User: What is the target?

Reply: An RNase H family protein from Bacillaceae. The sequence may cover just one domain.

User: Here is the target: MNVAIYTDGSCLNNGQPDASAGWAVVIKGDIKTTISGKLPGEKQTNNRAELFGLLKALEWVKNHPEAKAAIYSDSKIAIDGLLGDSQRKANRDIWVDIEQICPDIASQLIIVQHVDREENKEADELARKAANALLIFN

And the starting binder, an 80-residue minibinder: SALAHAQFIRQIVINSFGLLTPKDQAKFEPGVRALQDTVAQLAKMEAEGDNDAARIGELAAKARKLRPTLSKGIIETLNQ

Structure prediction before any mutation:
Amino acid sequence: MNVAIYTDGSCLNNGQPDASAGWAVVIKGDIKTTISGKLPGEKQTNNRAELFGLLKALEWVKNHPEAKAAIYSDSKIAIDGLLGDSQRKANRDIWVDIEQICPDIASQLIIVQHVDREENKEADELARKAANALLIFN
Amino acid sequence: SALAHAQFIRQIVINSFGLLTPKDQAKFEPGVRALQDTVAQLAKMEAEGDNDAARIGELAAKARKLRPTLSKGIIETLNQ
Repeated sequence: MNVAIYTDGSCLNNGQPDASAGWAVVIKGDIKTTISGKLPGEKQTNNRAELFGLLKALEWVKNHPEAKAAIYSDSKIAIDGLLGDSQRKANRDIWVDIEQICPDIASQLIIVQHVDREENKEADELARKAANALLIFN
Repeated sequence: SALAHAQFIRQIVINSFGLLTPKDQAKFEPGVRALQDTVAQLAKMEAEGDNDAARIGELAAKARKLRPTLSKGIIETLNQ
């Protein structure tokens, strides 16, 4: 089973007390589905949302052991951190969870690559909607 | 750890390399072999309890240097 997975995070009012972040995972290929949600916890930032989206993508891969996946994100922090091209200093709680999954799924990852935002539009839109969802329905 | 991370990036390269035809594999085989050898040296150091930090850092850096060129070339070939 071959899939391309696009991840993103979005944060409304980033850096403000009322910041509200969302994340999204878009899966394409032999399976077509999306996963999205509000960023959990008190700390609401764009970078945390982008990393949490990556974590959820990797969890999906772990839960589908027959899957071979290409992972795409427009977050250099997420992709470079995953590939070891940058340090994982901030958001250690999310990185610890990512680090614990990686050995289990390494054999399933074909491509891990940064893409420009223009190639990540669907994930970006879903992440923005998730960041906004409670404001719309409350 | 340096070894766990080097094993992770090596595995990603191996996975994509395995999708190439035998003809295209020949182009990248020397680089893949160099990456595998680098990771094997790190694994040997860990197995022997050799914690020479300078040598570990050197091998880890070599693995990180080899991956981007290999991955870029392999992915470009797969897209042809």

Where is the site?

Reply: The binder's first and third helices face a target patch spanning Leu82 to Asp85 and Cys102 to Val112. All structures here are computer models, and all binding outcomes are predictions rather than measurements. Each candidate is compared with the reference, the best design so far, initially the starting binder.

User: In the binder, His5 hydrogen-bonds to the backbone of target Gly84, Leu19 rests on target Ile110, and Ile75 on target Ile111. Should I prioritize p.His5Gly with p.Leu19Phe and p.Ile75Leu?

Reply: No, deprioritize it; predicted binding falls sharply. Phe19 still meets Ile110, but Gly5 loses its hold and Leu75 only grazes the target. Either loss could contribute.

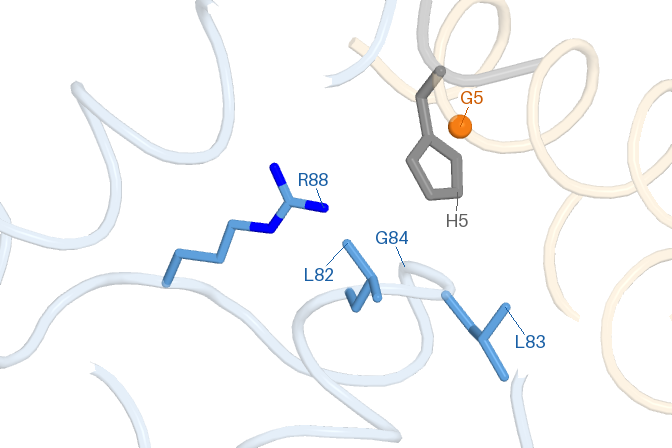
Binder change p.His5Gly near target Leu83 and Gly84, with the old side chain gray, the new orange and target residues blue. The close-ups each come from a single predicted structure, whose polar contacts are dashed; the discussion ignores those that don't recur across predictions.

User: Binder Phe8 lies against target Leu82, Cys102, Ala106 and Leu109. Is p.Phe8Met with p.His5Trp, at the Gly84 contact, predicted to be the better binder?

Reply: No, predicted worse. Trp5 bonds to the Leu83 backbone and reaches target Arg88. Met8 misses Leu109, although binder Ile12 now touches it. Flexible methionine may fill this hydrophobic patch less well than a ring.

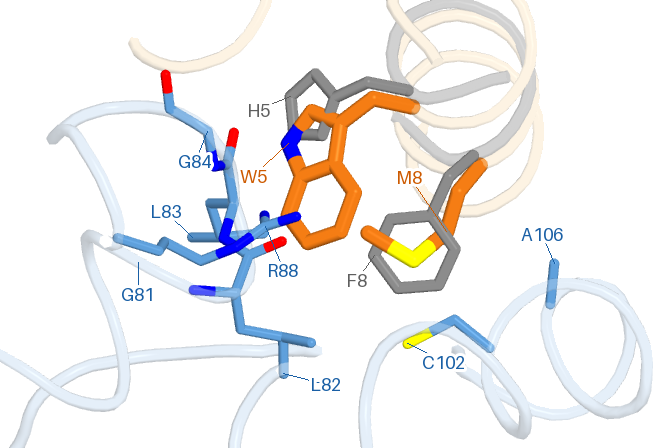
Changes p.His5Trp and p.Phe8Met near target Leu82, Gly84 and Ala106.

User: Would p.Phe8Asp, in that same patch, with p.Arg64Leu, where the binder's arginine brushes target Gly84, be a gain or a loss?

Reply: A large predicted loss, with no reliable binding arrangement. Burying a charge among nonpolar residues is probably costly, though removing Arg64 may matter too.

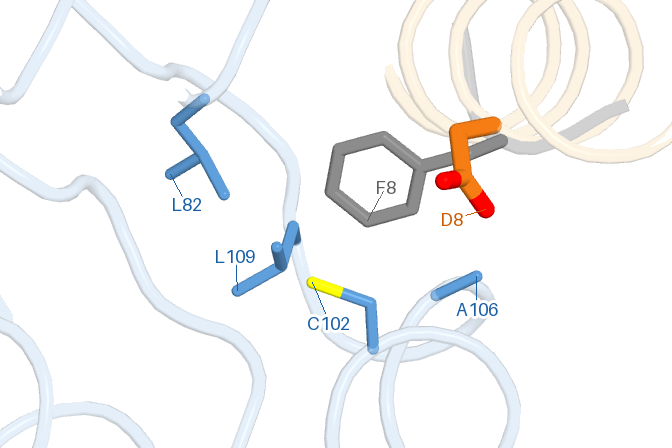
Change p.Phe8Asp, laid onto the reference pose, near target Leu82, Cys102, Ala106 and Leu109.

User: Should I prioritize p.His5Asn, again at the Gly84 contact, with p.Ile14Leu and p.Ala60Gly, where neither original residue holds the target?

Reply: Yes; predicted binding rises, and this becomes the reference. Asn5 bonds to the Leu83 backbone, binder Ile12 picks up target Val112, and Leu14 and Gly60 stay clear. A compact amide may suit this loop, but no change is tested alone.

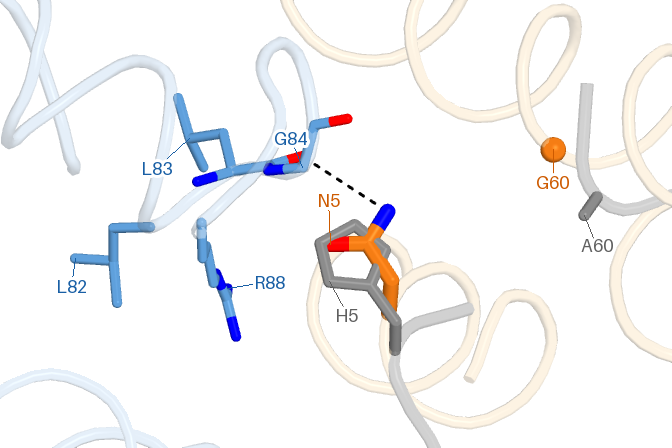
Changes p.His5Asn and p.Ala60Gly, with target Leu83 and Gly84.

User: Binder Asn15 hydrogen-bonds to the backbone of target Ala106, Ser107 and Leu109, Leu19 touches Ile110, and Arg67 leans on target Leu83. Is p.Asn15Ile with p.Leu19Arg and p.Arg67Glu predicted to bind better?

Reply: No, predicted far worse, and the model cannot place it confidently. Isoleucine's side chain cannot make those hydrogen bonds, while the other changes add or reverse a charge, so several causes are plausible.

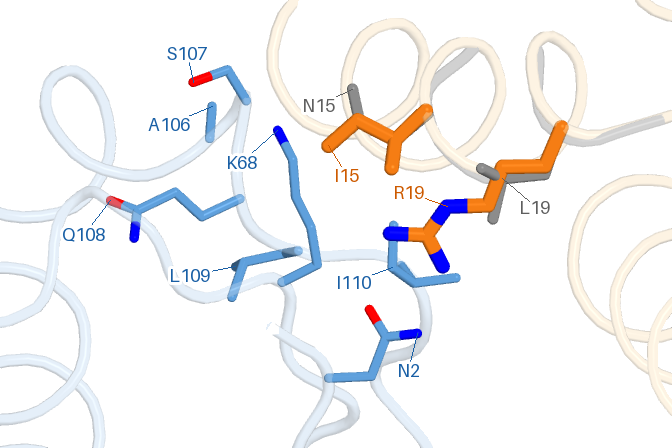
Changes p.Asn15Ile and p.Leu19Arg, laid onto the reference pose, near target Ser107, Leu109 and Ile110.

User: Binder Arg64 now bonds to the Gly84 backbone and forms a salt bridge with target Asp85. Would p.Arg64Leu be a gain or a loss alongside p.Asn15Gly and p.Ile75Ala, at the Ser107 and Ile111 contacts?

Reply: A large predicted loss, again without a dependable pose. Polar anchors vanish from both helices and a hydrophobic side chain shrinks, probably leaving too little to hold on with.

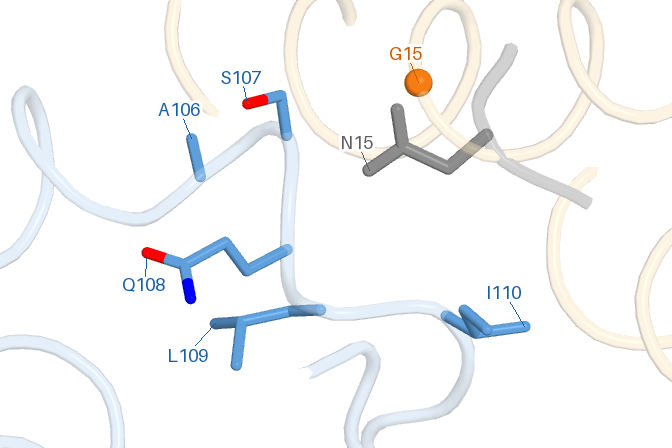
Change p.Asn15Gly near target Ala106, Ser107 and Leu109.

User: Binder Ile9 just skims target Leu83, and Glu46 has no lasting contact. Should I prioritize p.Ile9Leu with p.Glu46Asp?

Reply: Yes; predicted binding rises, so both carry forward into the reference. Leu9 settles against Leu83, Asp46 stays clear, and Ile12 loses Val112. Closer hydrophobic contact may help, though its share is unknown.

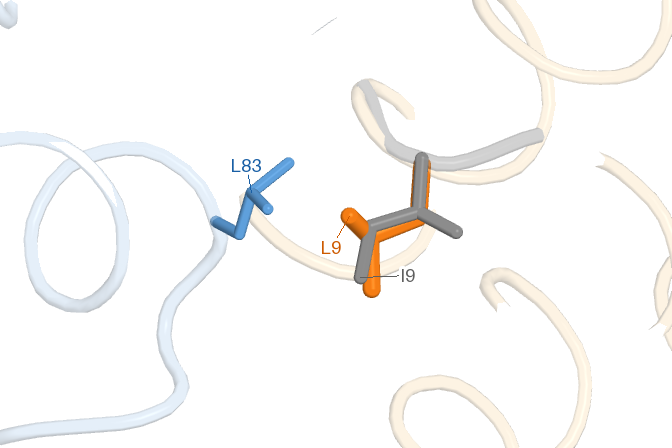
Change p.Ile9Leu beside target Leu83.

User: Binder Asn5 now only brushes target Leu82 to Gly84, while Asn15 keeps its backbone bonds. Is p.Asn5Gln with p.Asn15Ser predicted to be better?

Reply: No, predicted worse. Gln5 bonds to Arg88 and the Leu82 backbone, but Ser15 retains only the Ser107 bond. Serine is probably too short to bridge the backbone groups that asparagine reaches.

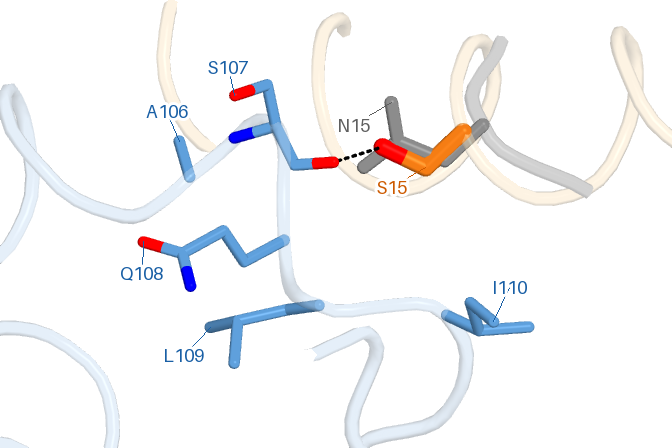
Change p.Asn15Ser near target Ala106, Ser107 and Leu109.

User: Binder Glu29 and Ala53 make no steady contact. Would p.Glu29Ser with p.Ala53Pro be a gain or a loss?

Reply: Neither one, by prediction. The replacements also stay off the target, which likely explains it. The reference stands.

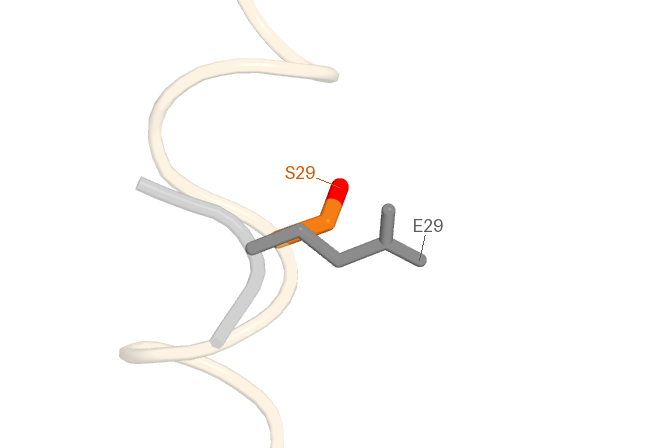
Change p.Glu29Ser, with no target residue close enough to draw.

User: Binder Ile12 lightly touches target Leu83, Leu109, Ile110 and Val112, and Ser16 grazes Ile110. Should I prioritize p.Ile12Leu with p.Ser16Asn?

Reply: No; predicted binding falls. Leu12 sits against Leu109 and Val112, and Asn16 bonds to the Ile110 backbone, but binder Leu19 loses Ile110. The new contacts may come at the expense of that hydrophobic one.

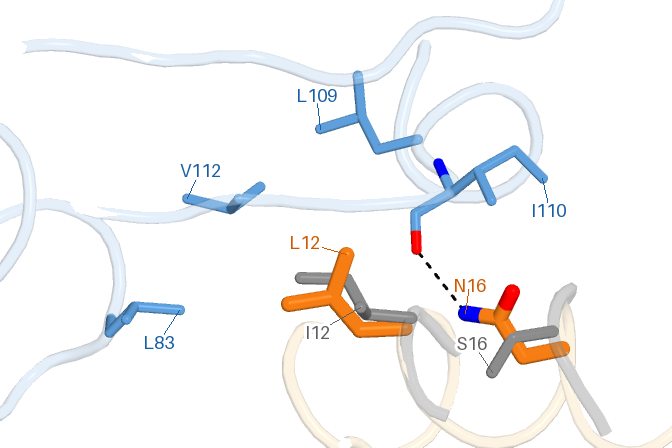
Changes p.Ile12Leu and p.Ser16Asn near target Leu109, Ile110 and Val112.

User: Binder Gln36, Glu48 and Lys62 have no lasting target partners. Is p.Gln36Glu with p.Glu48Asp and p.Lys62Arg predicted to be better?

Reply: No, predicted comparable. These mild changes remain outside the interface, and the reference stays.

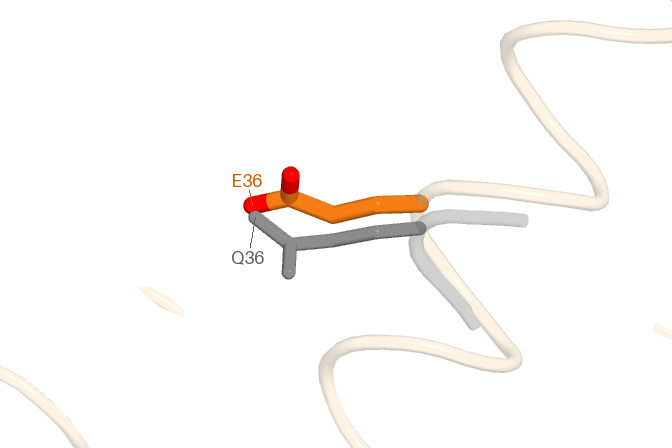
Change p.Gln36Glu, with no target residue near enough to show.

User: Binder Leu9 rests on Leu83, while Glu29 and Pro68 hold nothing on the target. Would p.Leu9Ile with p.Glu29Ser and p.Pro68Arg be a gain or a loss?

Reply: A predicted gain, making this the reference. Ile9 keeps Leu83, Ser29 stays clear, and Arg68 forms a salt bridge with Asp85. That charge pairing is the likeliest explanation, though it is not isolated. Both leucine and isoleucine at position 9 have now appeared in improved candidates.

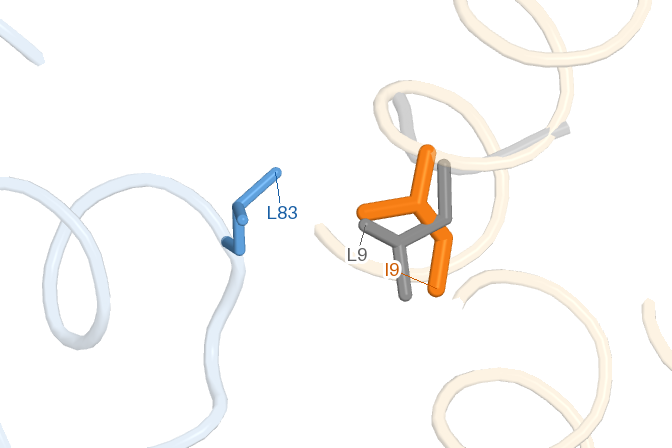
Change p.Leu9Ile beside target Leu83.

User: Binder Ile75 covers target Ile111, while Arg33 and Ala40 lack steady contacts. Should I prioritize p.Arg33Lys with p.Ala40Glu and p.Ile75Lys?

Reply: No; predicted binding falls. Lys33 and Glu40 stay clear, and Lys75 touches target Ile111 and Gln113. A flexible, charged side chain may be a poorer partner for Ile111.

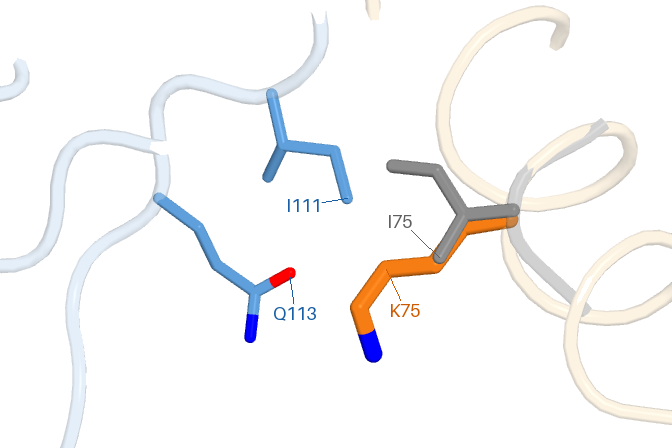
Change p.Ile75Lys near target Ile111 and Gln113.

User: Is p.Phe8Lys with p.Arg67Ile and p.Ile75Val predicted to be better? The originals contact the Leu82 patch, Leu83 and Ile111, respectively.

Reply: No, predicted far worse, with no trustworthy placement. Like aspartate, lysine brings charge to Phe8's nonpolar patch, suggesting that neither sign suits it, although the other changes may contribute.

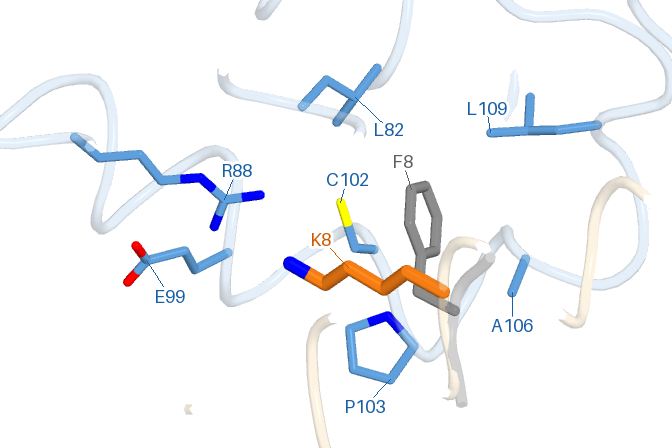
Change p.Phe8Lys, laid onto the reference pose, near target Leu82, Cys102, Ala106 and Leu109.

User: Binder Arg64 holds Gly84 and touches Asp85, Arg68 pairs with Asp85, and Ile75 meets Ile111. Would p.Arg64His with p.Arg68Met and p.Ile75Leu be a gain or a loss?

Reply: A large predicted loss. His64 bonds to Asp85 and the Leu83 and Gly84 backbone, and Leu75 keeps Ile111, but Met68 makes no steady contact. Hydrogen bonds may not make up for the positive charge lost near Asp85.

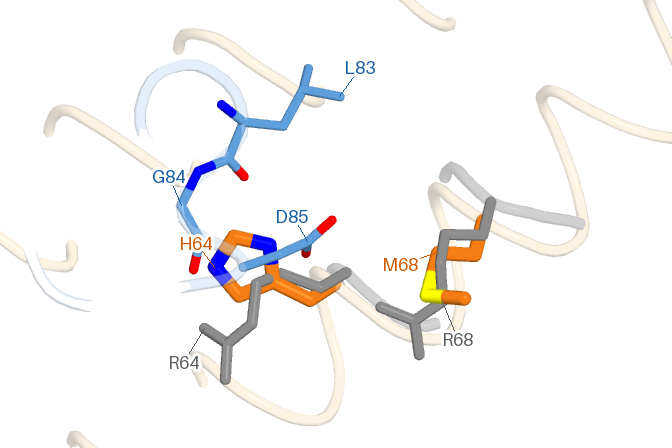
Changes p.Arg64His and p.Arg68Met near target Leu83, Gly84 and Asp85.

User: Binder Asn5 now bonds to the Gly84 backbone. Should I prioritize p.Asn5Arg with p.Arg68Lys and p.Ile75Leu, at the Asp85 and Ile111 contacts?

Reply: No; predicted binding falls sharply. Arg5 presses against target Arg88, probably causing repulsion, and Lys68 loses the salt bridge despite its charge. Leu75 still meets Ile111, yet every candidate carrying it is predicted far worse, always with other changes.

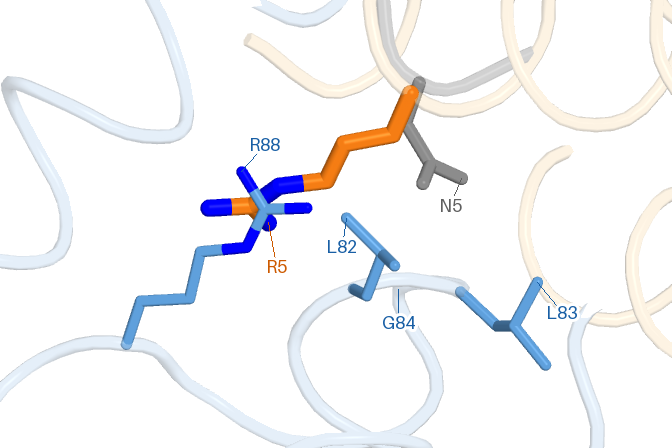
Change p.Asn5Arg near target Gly84 and Arg88.

User: Which design is best overall?

Reply: The reference that introduces Arg68: SALANAQFIRQIVLNSFGLLTPKDQAKFSPGVRALQDTVAQLAKMDAEGDNDAARIGELGAKARKLRRTLSKGIIETLNQ

It carries p.His5Asn, p.Ile14Leu, p.Glu29Ser, p.Glu46Asp, p.Ala60Gly and p.Pro68Arg, with Ile9 restored. It is predicted to bind far better than the start, with a confidently modelled interface.

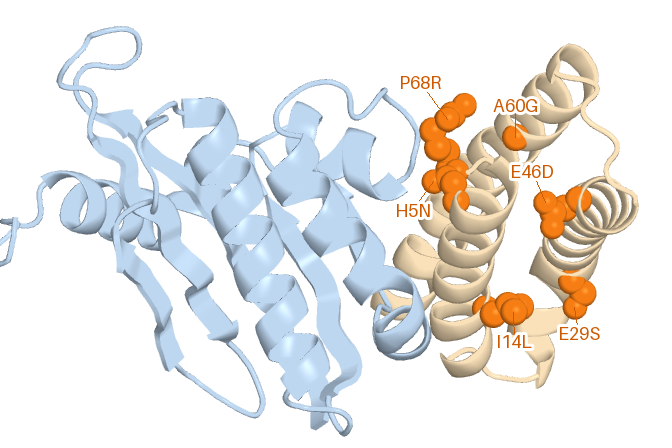
The final complex, with the target pale blue, the binder pale orange and side chains differing from the start as orange spheres.

User: What does this target want from a binder?

Reply: On the binder's first helix, the predictions favor aromatic Phe8 against target Leu82, Cys102, Ala106 and Leu109, with hydrophobic Ile9, Ile12 and Leu19 on Leu83, Leu109 and Ile110, respectively. Binder Asn5 and Asn15 offer compact amides to the target backbone, at Gly84 and around Ser107, while Gln11 rests on Ala106 and Ser107.

On the third helix, they favor Arg64 and Arg68 at the target's Gly84–Asp85 loop, Arg67 against Leu83, and Ile75 on Ile111.

Though drawn from combined changes, the predictions argue against charge at binder position 8, arginine at 5 beside target Arg88, and replacing Asn15, Ile75 or the arginines facing Asp85.